Biochemist: The target is a putative quinol monooxygenase from Litorimonas, possibly one domain of it: MFMIIGQMTMAKEAMGSYAEDVQSLINDVVKEDGCEYYSLTVQDEEAGLISVTEIWSDEDALNVHLKQPWVQAFNEKYMSHLKSHSLKIYDGDYVRDF

The starting binder is a nanobody, numbered sequentially along its chain: QVQLVESGGGLVQSGDSLRLSCTASGRTDSIYIMGWYRQAPGKRRELVADITISGRTDYADSVKGRFTISRDNTKDTVYLQMNSLKPEDTAVYYCNAYSISGLLWYWGKGTQVTVSS

A model of the two together, with the target as the first chain:
């Protein structure tokens, strides 16, 4: 499974519209084939801190997702408001429930 | 902020080989996908090939067996080896890259490949 995990910092003035647009984005992303988990969570609104966790069944599913025009449009809208980021891709397997 | 510079385009004859290179500069530490698209006059831009940092490749059906994509992650460079070129391969070839940390696709300015019969 391919996992994207980390954090981003957004400009505070963009956080309101970002939070609304993210809800709509998540509703569409969870319908994509191979989407196992998808979360963009405001961790600290004042700091503009967003926690990112995505799980894709395989690299093909992730690649299809990254090429979606509506995903690209969402990211382009918020590019100018992105202050910093620390995102990593992991390749790993489900073991069991905890 | 990633900048992509293509090189290696030119005029060749049908059956010839050509190698394109594309080097990324700027914030390159999070480039996940690098690849090549092409656009012939009056046609839509189409994927030719791409390669992930792990080495997974994808090719357009029209180039399978003739074109080979590779990348050197230490140089942030992607290569397209184009063998058995046909007039139908004539196009502007664009490098692109996806940065996971920027969540964006970046594009080069393109390089012309012209294949004469």
């Amino acid at each position: 499974m391919f996992m994207i995990i980390g954090q981003m910092t957004m400009a505070k003035e963009a956080m309101g519209s970002y939070a609304e647009d993210v809800q709509s984005l998540i509703n569409d992303v969870v319908k994509e084939d191979g989407c196992e988990y998808y979360s963009l969570t405001v961790q600290d609104e004042e700091a503009g801190l967003i926690s990112v966790t995505e799980i894709w069944s395989d690299e093909d599913a992730l690649n299809v997702h990254l090429k979606q025009p509506w995903v690209q449009a969402f990211n382009e809208k918020y590019m100018s408001h992105l202050k910093s980021h620390s995102l990593k891709i992991y390749d790993g397997d489900y073991v069991r429930d905890f | 902020q990633v900048q992509l510079v293509e090189s290696g385009g030119g005029l060749v004859q049908s059956g010839d080989s050509l190698r394109l290179s594309c080097t990324a500069s700027g914030r390159t530490d999070s480039i996940y996908i690098m690849g090549w698209y092409r656009q012939a006059p009056g046609k839509r831009r189409e994927l030719v090939a791409d390669i992930t940092i792990s080495g997974r490749t994808d090719y357009a059906d029209s180039v399978k067996g003739r074109f080979t994509i590779s990348r050197d992650n230490t140089k942030d460079t992607v290569y397209l080896q184009m063998n058995s070129l046909k007039p139908e391969d004539t196009a502007v070839y664009y490098c692109n890259a996806y940065s996971i940390s920027g969540l964006l696709w970046y594009w080069g300015k393109g390089t012309q490949v012209t294949v004469s019969s």

Structural biologist: Everything said here about structures and binding comes from computational prediction rather than measurement.

Biochemist: The first step combines I33F, T52N and S101K in the binder. Should this variant bind worse than the starting sequence?

Structural biologist: Yes, it is predicted to bind worse. In CDR1, F33 extends beyond target N63 to L66 and K67. N52 in CDR2 keeps the hydrogen bond to target E59 but loses threonine's packing, and K101 in CDR3 keeps a backbone bond to target H85. Despite new polar contacts elsewhere, binder Y32 stops packing against target E59, L62 and I89. That may be the cost, though no single change can be blamed.

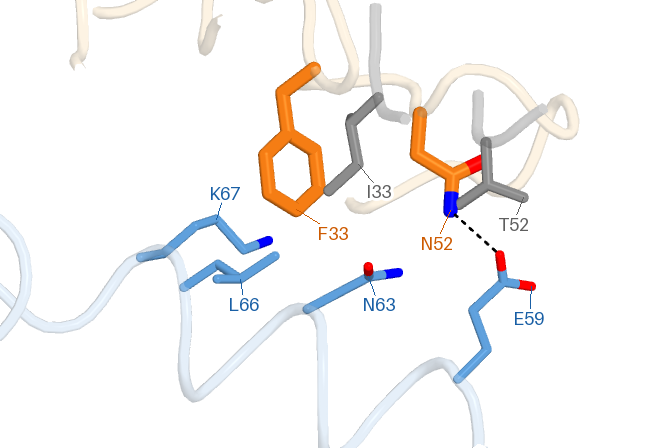
I33F and T52N near target E59, N63, L66 and K67, with old side chains gray, new ones orange and target residues blue. Throughout, dashed lines are the polar contacts of just the one model drawn; the discussion ignores those that don't recur across predictions.

Biochemist: Is W105F, in CDR3, an improvement over the parent sequence, our best so far?

Structural biologist: No, the prediction is a step backward. Binder W105 lies against target L66, K67 and Q72 and hydrogen-bonds to the L66 backbone. Phenylalanine is smaller and lacks the ring NH needed for that bond. The variant has no reliable modelled pose, so its contacts are unknown.

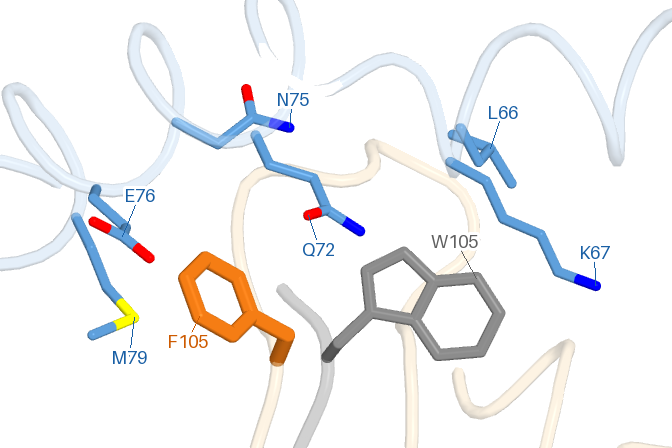
W105F beside target L66, K67 and Q72.

Biochemist: What's the binding outcome of S54T, in CDR2?

Structural biologist: A predicted improvement, so T54 is carried forward. Serine and threonine both offer a hydroxyl that hydrogen-bonds to target E59. Threonine's extra methyl group may restrict the loop and steady that bond, but the contacts themselves don't explain the gain.

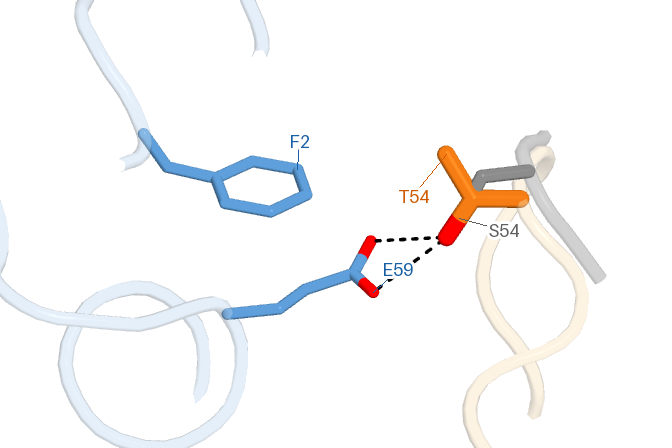
S54T with target F2 and E59.

Biochemist: With T54 in place, should W105F bind worse than the parent sequence?

Structural biologist: Yes, far worse in the prediction. Again no trustworthy pose emerges to compare with tryptophan's backbone bond to target L66 and its packing along L66, K67 and Q72. W105 stays.

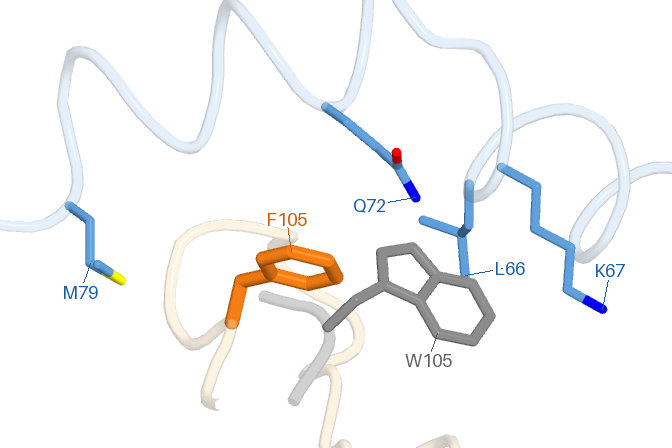
W105F with target L66, K67, Q72 and M79.

Biochemist: Does L103F, in CDR3, improve on the parent sequence?

Structural biologist: No, it's predicted to be on par. Binder L103 rests against target N75 and L87, with a backbone hydrogen bond to N75. The larger ring keeps that packing and reaches target M8, but the bond disappears. The gain and loss may cancel, and leucine remains.

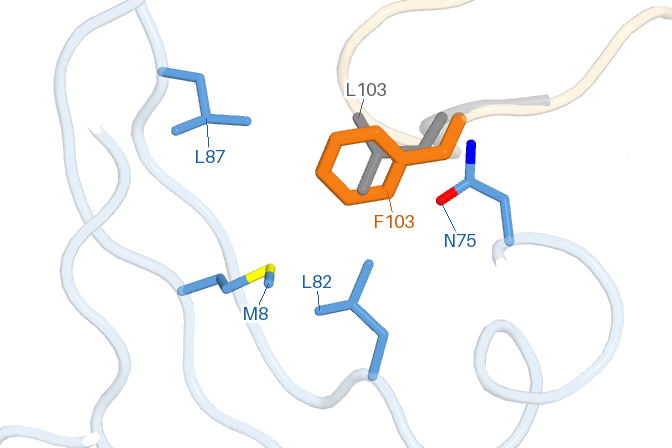
L103F among target M8, N75, L82 and L87.

Biochemist: What does T52Y do to binding?

Structural biologist: The models show a large reduction. Binder T52 both touches and hydrogen-bonds to target E59. Tyrosine still touches E59, but its hydrogen bond goes to target N63, which it also lies against, and binder R56 loses its packing with E59. I infer that the long ring suits this spot poorly because it disturbs the group around that glutamate.

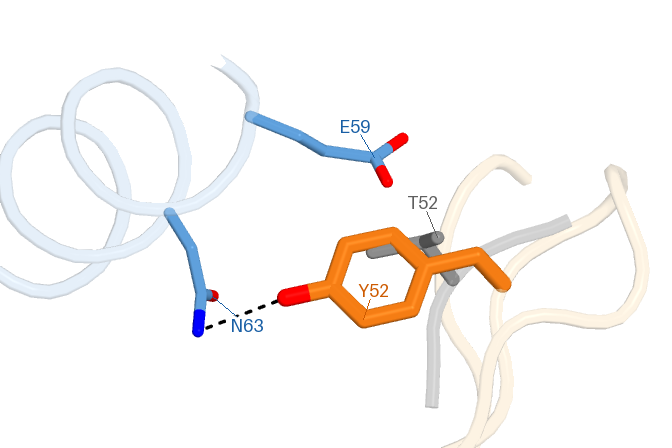
T52Y beside target E59 and N63.

Biochemist: Would you expect S101D to bind worse than the parent sequence?

Structural biologist: No, it should bind better, and D101 is kept. Binder S101 touches target H85 and bonds to it through the backbone. Aspartate keeps the contact and makes the hydrogen bond with its side chain, plausibly because a carboxylate is a good partner for histidine. Binder T54 also gains packing against target E59.

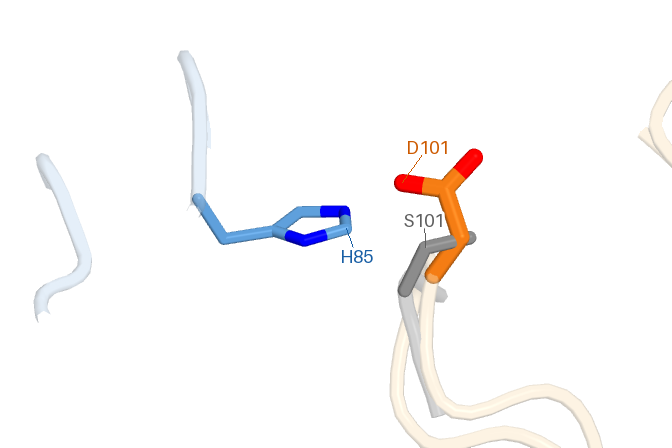
S101D next to target H85.

Biochemist: Is D58W, in CDR2, an improvement?

Structural biologist: No, it's a computed step backward. Binder D58 only grazes target K67, and tryptophan finds no lasting contact at all. Elsewhere, binder I33 gains contact with target N63 while binder I100 loses target L87. With position 58 so peripheral, the contacts give no clear cause.

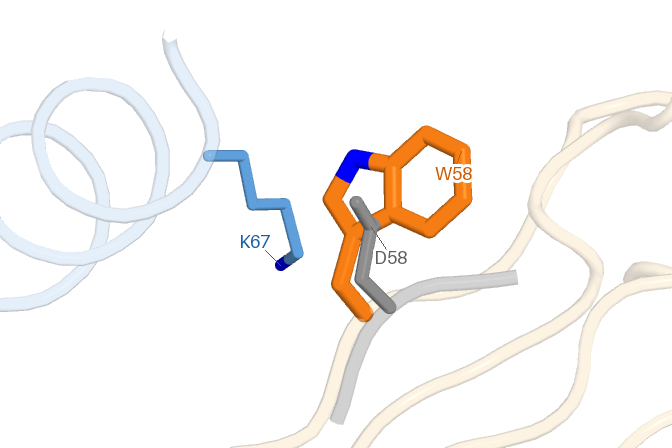
D58W near target K67.

Biochemist: What's the outcome of W105F now that the parent sequence carries both T54 and D101?

Structural biologist: No meaningful shift is predicted. This time F105 has a defined pose, covering target L66, K67 and Q72 as tryptophan does, though without the backbone bond. Perhaps the stronger predicted interface elsewhere makes that bond dispensable. With nothing gained, W105 stays.

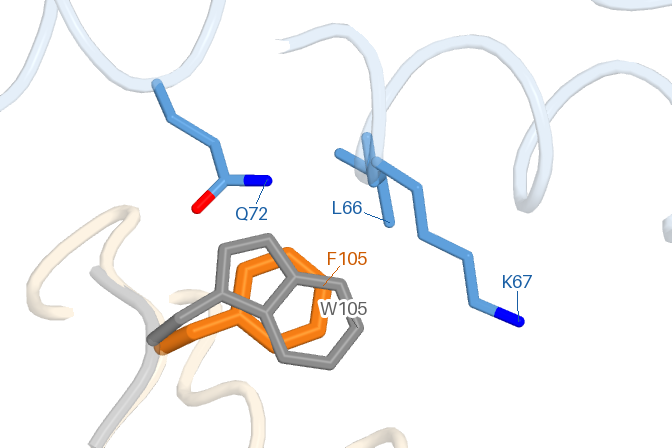
W105F against target L66, K67 and Q72.

Biochemist: Should Y32T together with D101E bind worse than the parent sequence?

Structural biologist: Yes, it is predicted to be far worse. Binder Y32, in CDR1, hydrogen-bonds to target E59 and spreads its ring across E59, L62, L66 and I89. Threonine is probably too short to do both jobs. Glutamate, meanwhile, lengthens the side chain that bonds to target H85. The pose is too uncertain to read, and the two effects can't be separated.

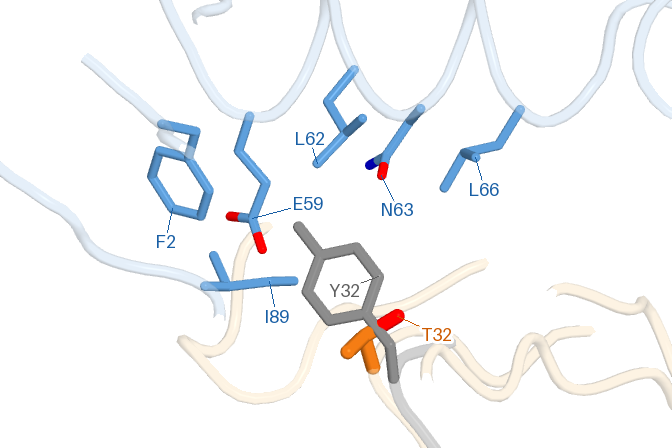
Y32T with target E59, L62, L66 and I89.

Biochemist: Does pairing T52S with W105F improve matters?

Structural biologist: No, the predicted binding is weaker. Binder S52 retains the hydrogen bond to target E59 but gives up packing there. F105 retains its packing but lacks the bond to target L66, and binder Y32 adds a bond to target N63. Since W105F alone is neutral in this parent sequence, the cost seems to come from serine or from the combination.

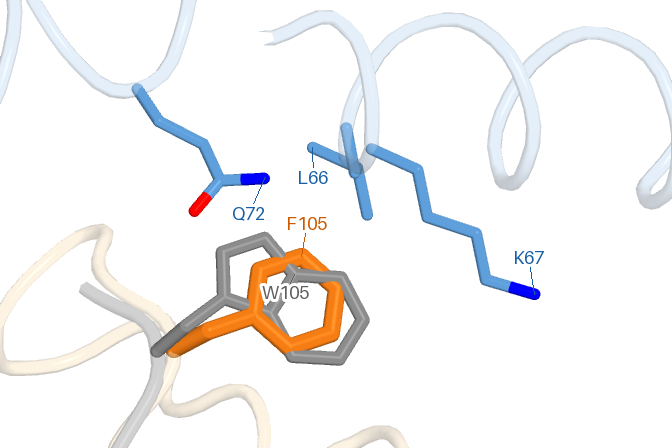
W105F alongside target L66, K67 and Q72.

Biochemist: How does D101L affect binding?

Structural biologist: The prediction is a reduction. Leucine still touches target H85, but only its backbone can hydrogen-bond, as with the original serine. Binder T54 also loses its packing against target E59. This reverses what aspartate brought, suggesting that the side-chain bond helps in this version of the loop.

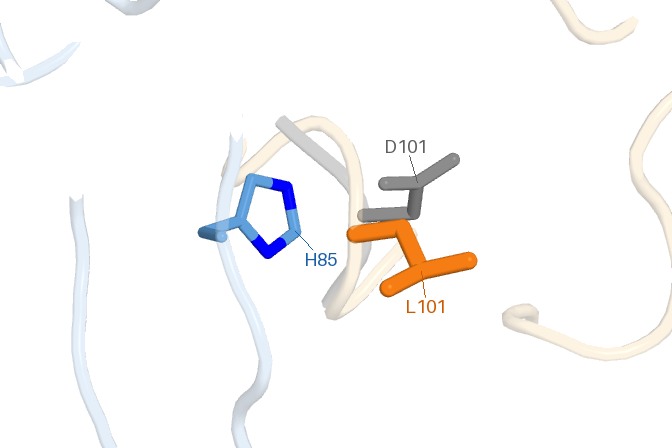
D101L next to target H85.

Biochemist: Is Y32R expected to bind worse than the parent sequence?

Structural biologist: Yes, much worse, with no dependable pose. Arginine could in principle pair with target E59, but a flexible, charged chain is a poor substitute for a ring lying on target L62, L66 and I89. Both replacements of Y32 fit the idea that this hydrophobic cover matters.

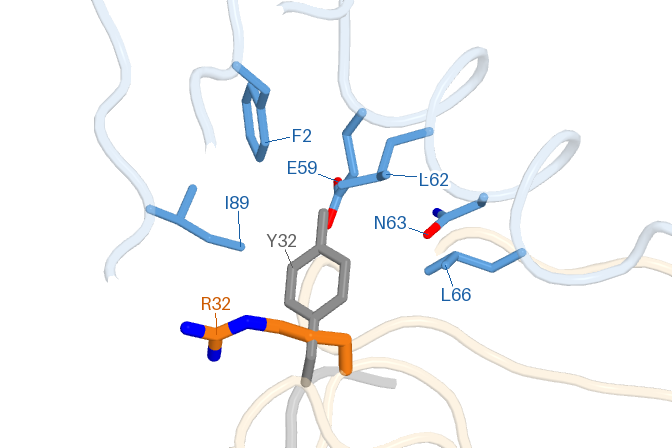
Y32R with target E59, L62, L66 and I89.

Biochemist: Are I100T, G102T and L103F, made together in CDR3, an improvement?

Structural biologist: Yes, a predicted improvement, and all three are carried forward. Binder T100 gives up isoleucine's packing against target L87 and I89 and makes a backbone bond to target H85. T102 loses glycine's backbone bond to H85 and just brushes target M79. F103 now nestles among target M8, N75, L82, H85 and L87 while keeping the backbone bond to N75.

Elsewhere, binder I33 gains contact with target N63, while binder T54 and D101 lose packing with target E59 and H85, respectively. L103F alone was neutral in an earlier parent sequence, so its neighbors may help seat the ring, but the credit belongs to the set.

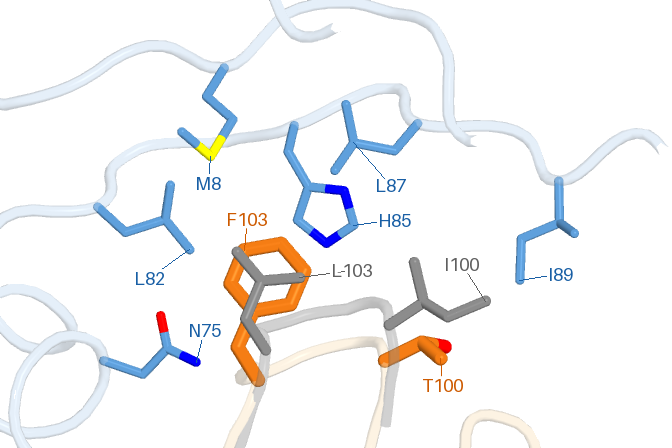
L103F and I100T among target M8, N75, L82, H85, L87 and I89.

Biochemist: What's the binding outcome of T52S with D58Y?

Structural biologist: An improvement in the models, so both are kept. Binder S52 again holds the hydrogen bond to target E59 without threonine's packing, and Y58, like the aspartate before it, has no stable target contact. Binder T54 now presses against E59 as Y32 eases off it, and binder framework residue L47 meets target K67. The benefit may be indirect. T52S was also part of a losing pair, so I can't call serine better by itself.

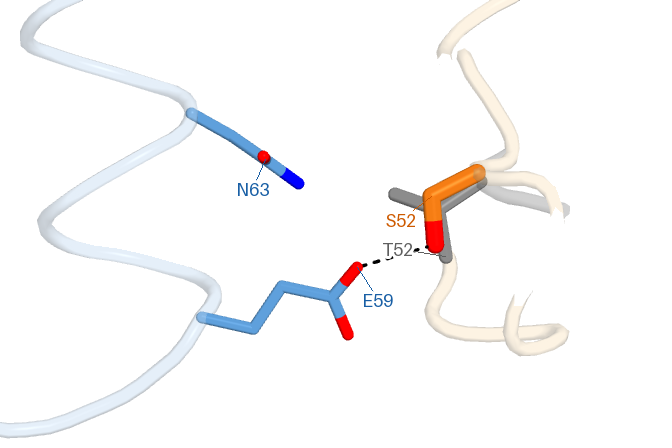
T52S near target E59 and N63.

Biochemist: Should I33L with W105F bind worse than this parent sequence?

Structural biologist: No, it should bind about the same. Binder L33 trades isoleucine's contact with target N63 for one with K67, and binder Y32 picks up a hydrogen bond to N63. F105 again covers target L66, K67 and Q72 without the backbone bond. The pair seems tolerated, but neither change is adopted.

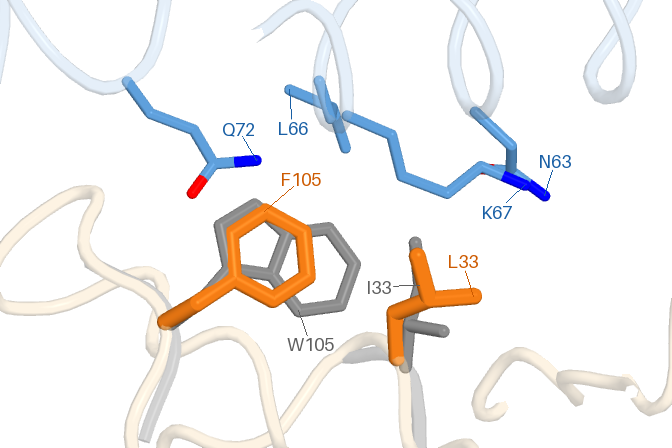
W105F and I33L with target N63, L66, K67 and Q72.

Biochemist: Is D101S, restoring the original serine, an improvement?

Structural biologist: No, it's computed to be on par. In the remodelled CDR3, binder D101 only skims target L82 and H85, and serine does likewise. Aspartate's earlier advantage seems to have faded now that binder T100 makes the bond to H85. The parent sequence keeps D101.

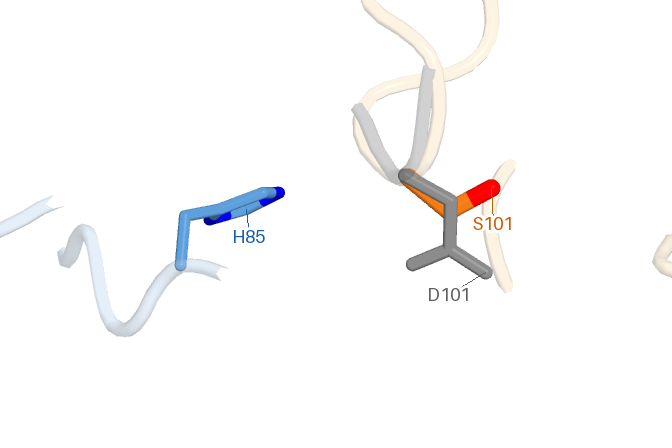
D101S near target H85.

Biochemist: Which design comes out best overall?

Structural biologist: The one carrying T52S, S54T, D58Y, I100T, S101D, G102T and L103F. It is predicted to bind far better than the starting nanobody, with a confidently modelled interface.

Its sequence is: QVQLVESGGGLVQSGDSLRLSCTASGRTDSIYIMGWYRQAPGKRRELVADISITGRTYYADSVKGRFTISRDNTKDTVYLQMNSLKPEDTAVYYCNAYSTDTFLWYWGKGTQVTVSS

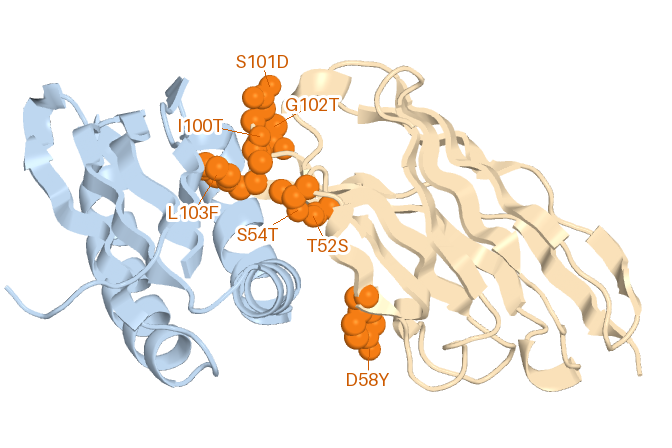
The final complex, with the target pale blue, the binder pale orange and side chains that differ from the start as orange spheres.

Biochemist: So what does this target want from a binder?

Structural biologist: The predictions favor hydroxyl groups around target E59: tyrosine at binder position 32, whose ring also covers target L66 and I89, a small serine or threonine at 52, and threonine at 54. Complementary charges flank them, with binder R56 pairing with target D60 and binder D50 with target K67, although neither binder residue is varied here.

In CDR3, they favor an aromatic residue at 105 along target L66, K67 and Q72. Tryptophan is the safer choice, since phenylalanine at best matches it. Phenylalanine at 103, accompanied by T100 and T102, fills the site around target M8, L82 and L87, while backbone bonds secure target N75 and H85. Binder Y98 and L104, also unvaried, add packing against target L66 and M79, respectively. At 101, aspartate and serine both serve in the final loop.

The models argue against replacing binder Y32 with a short or charged residue, putting a bulky ring at 52, or using leucine at 101 or tryptophan at 58. They also favor judging each change alongside its neighbors, because the same substitution can fare differently in another parent sequence.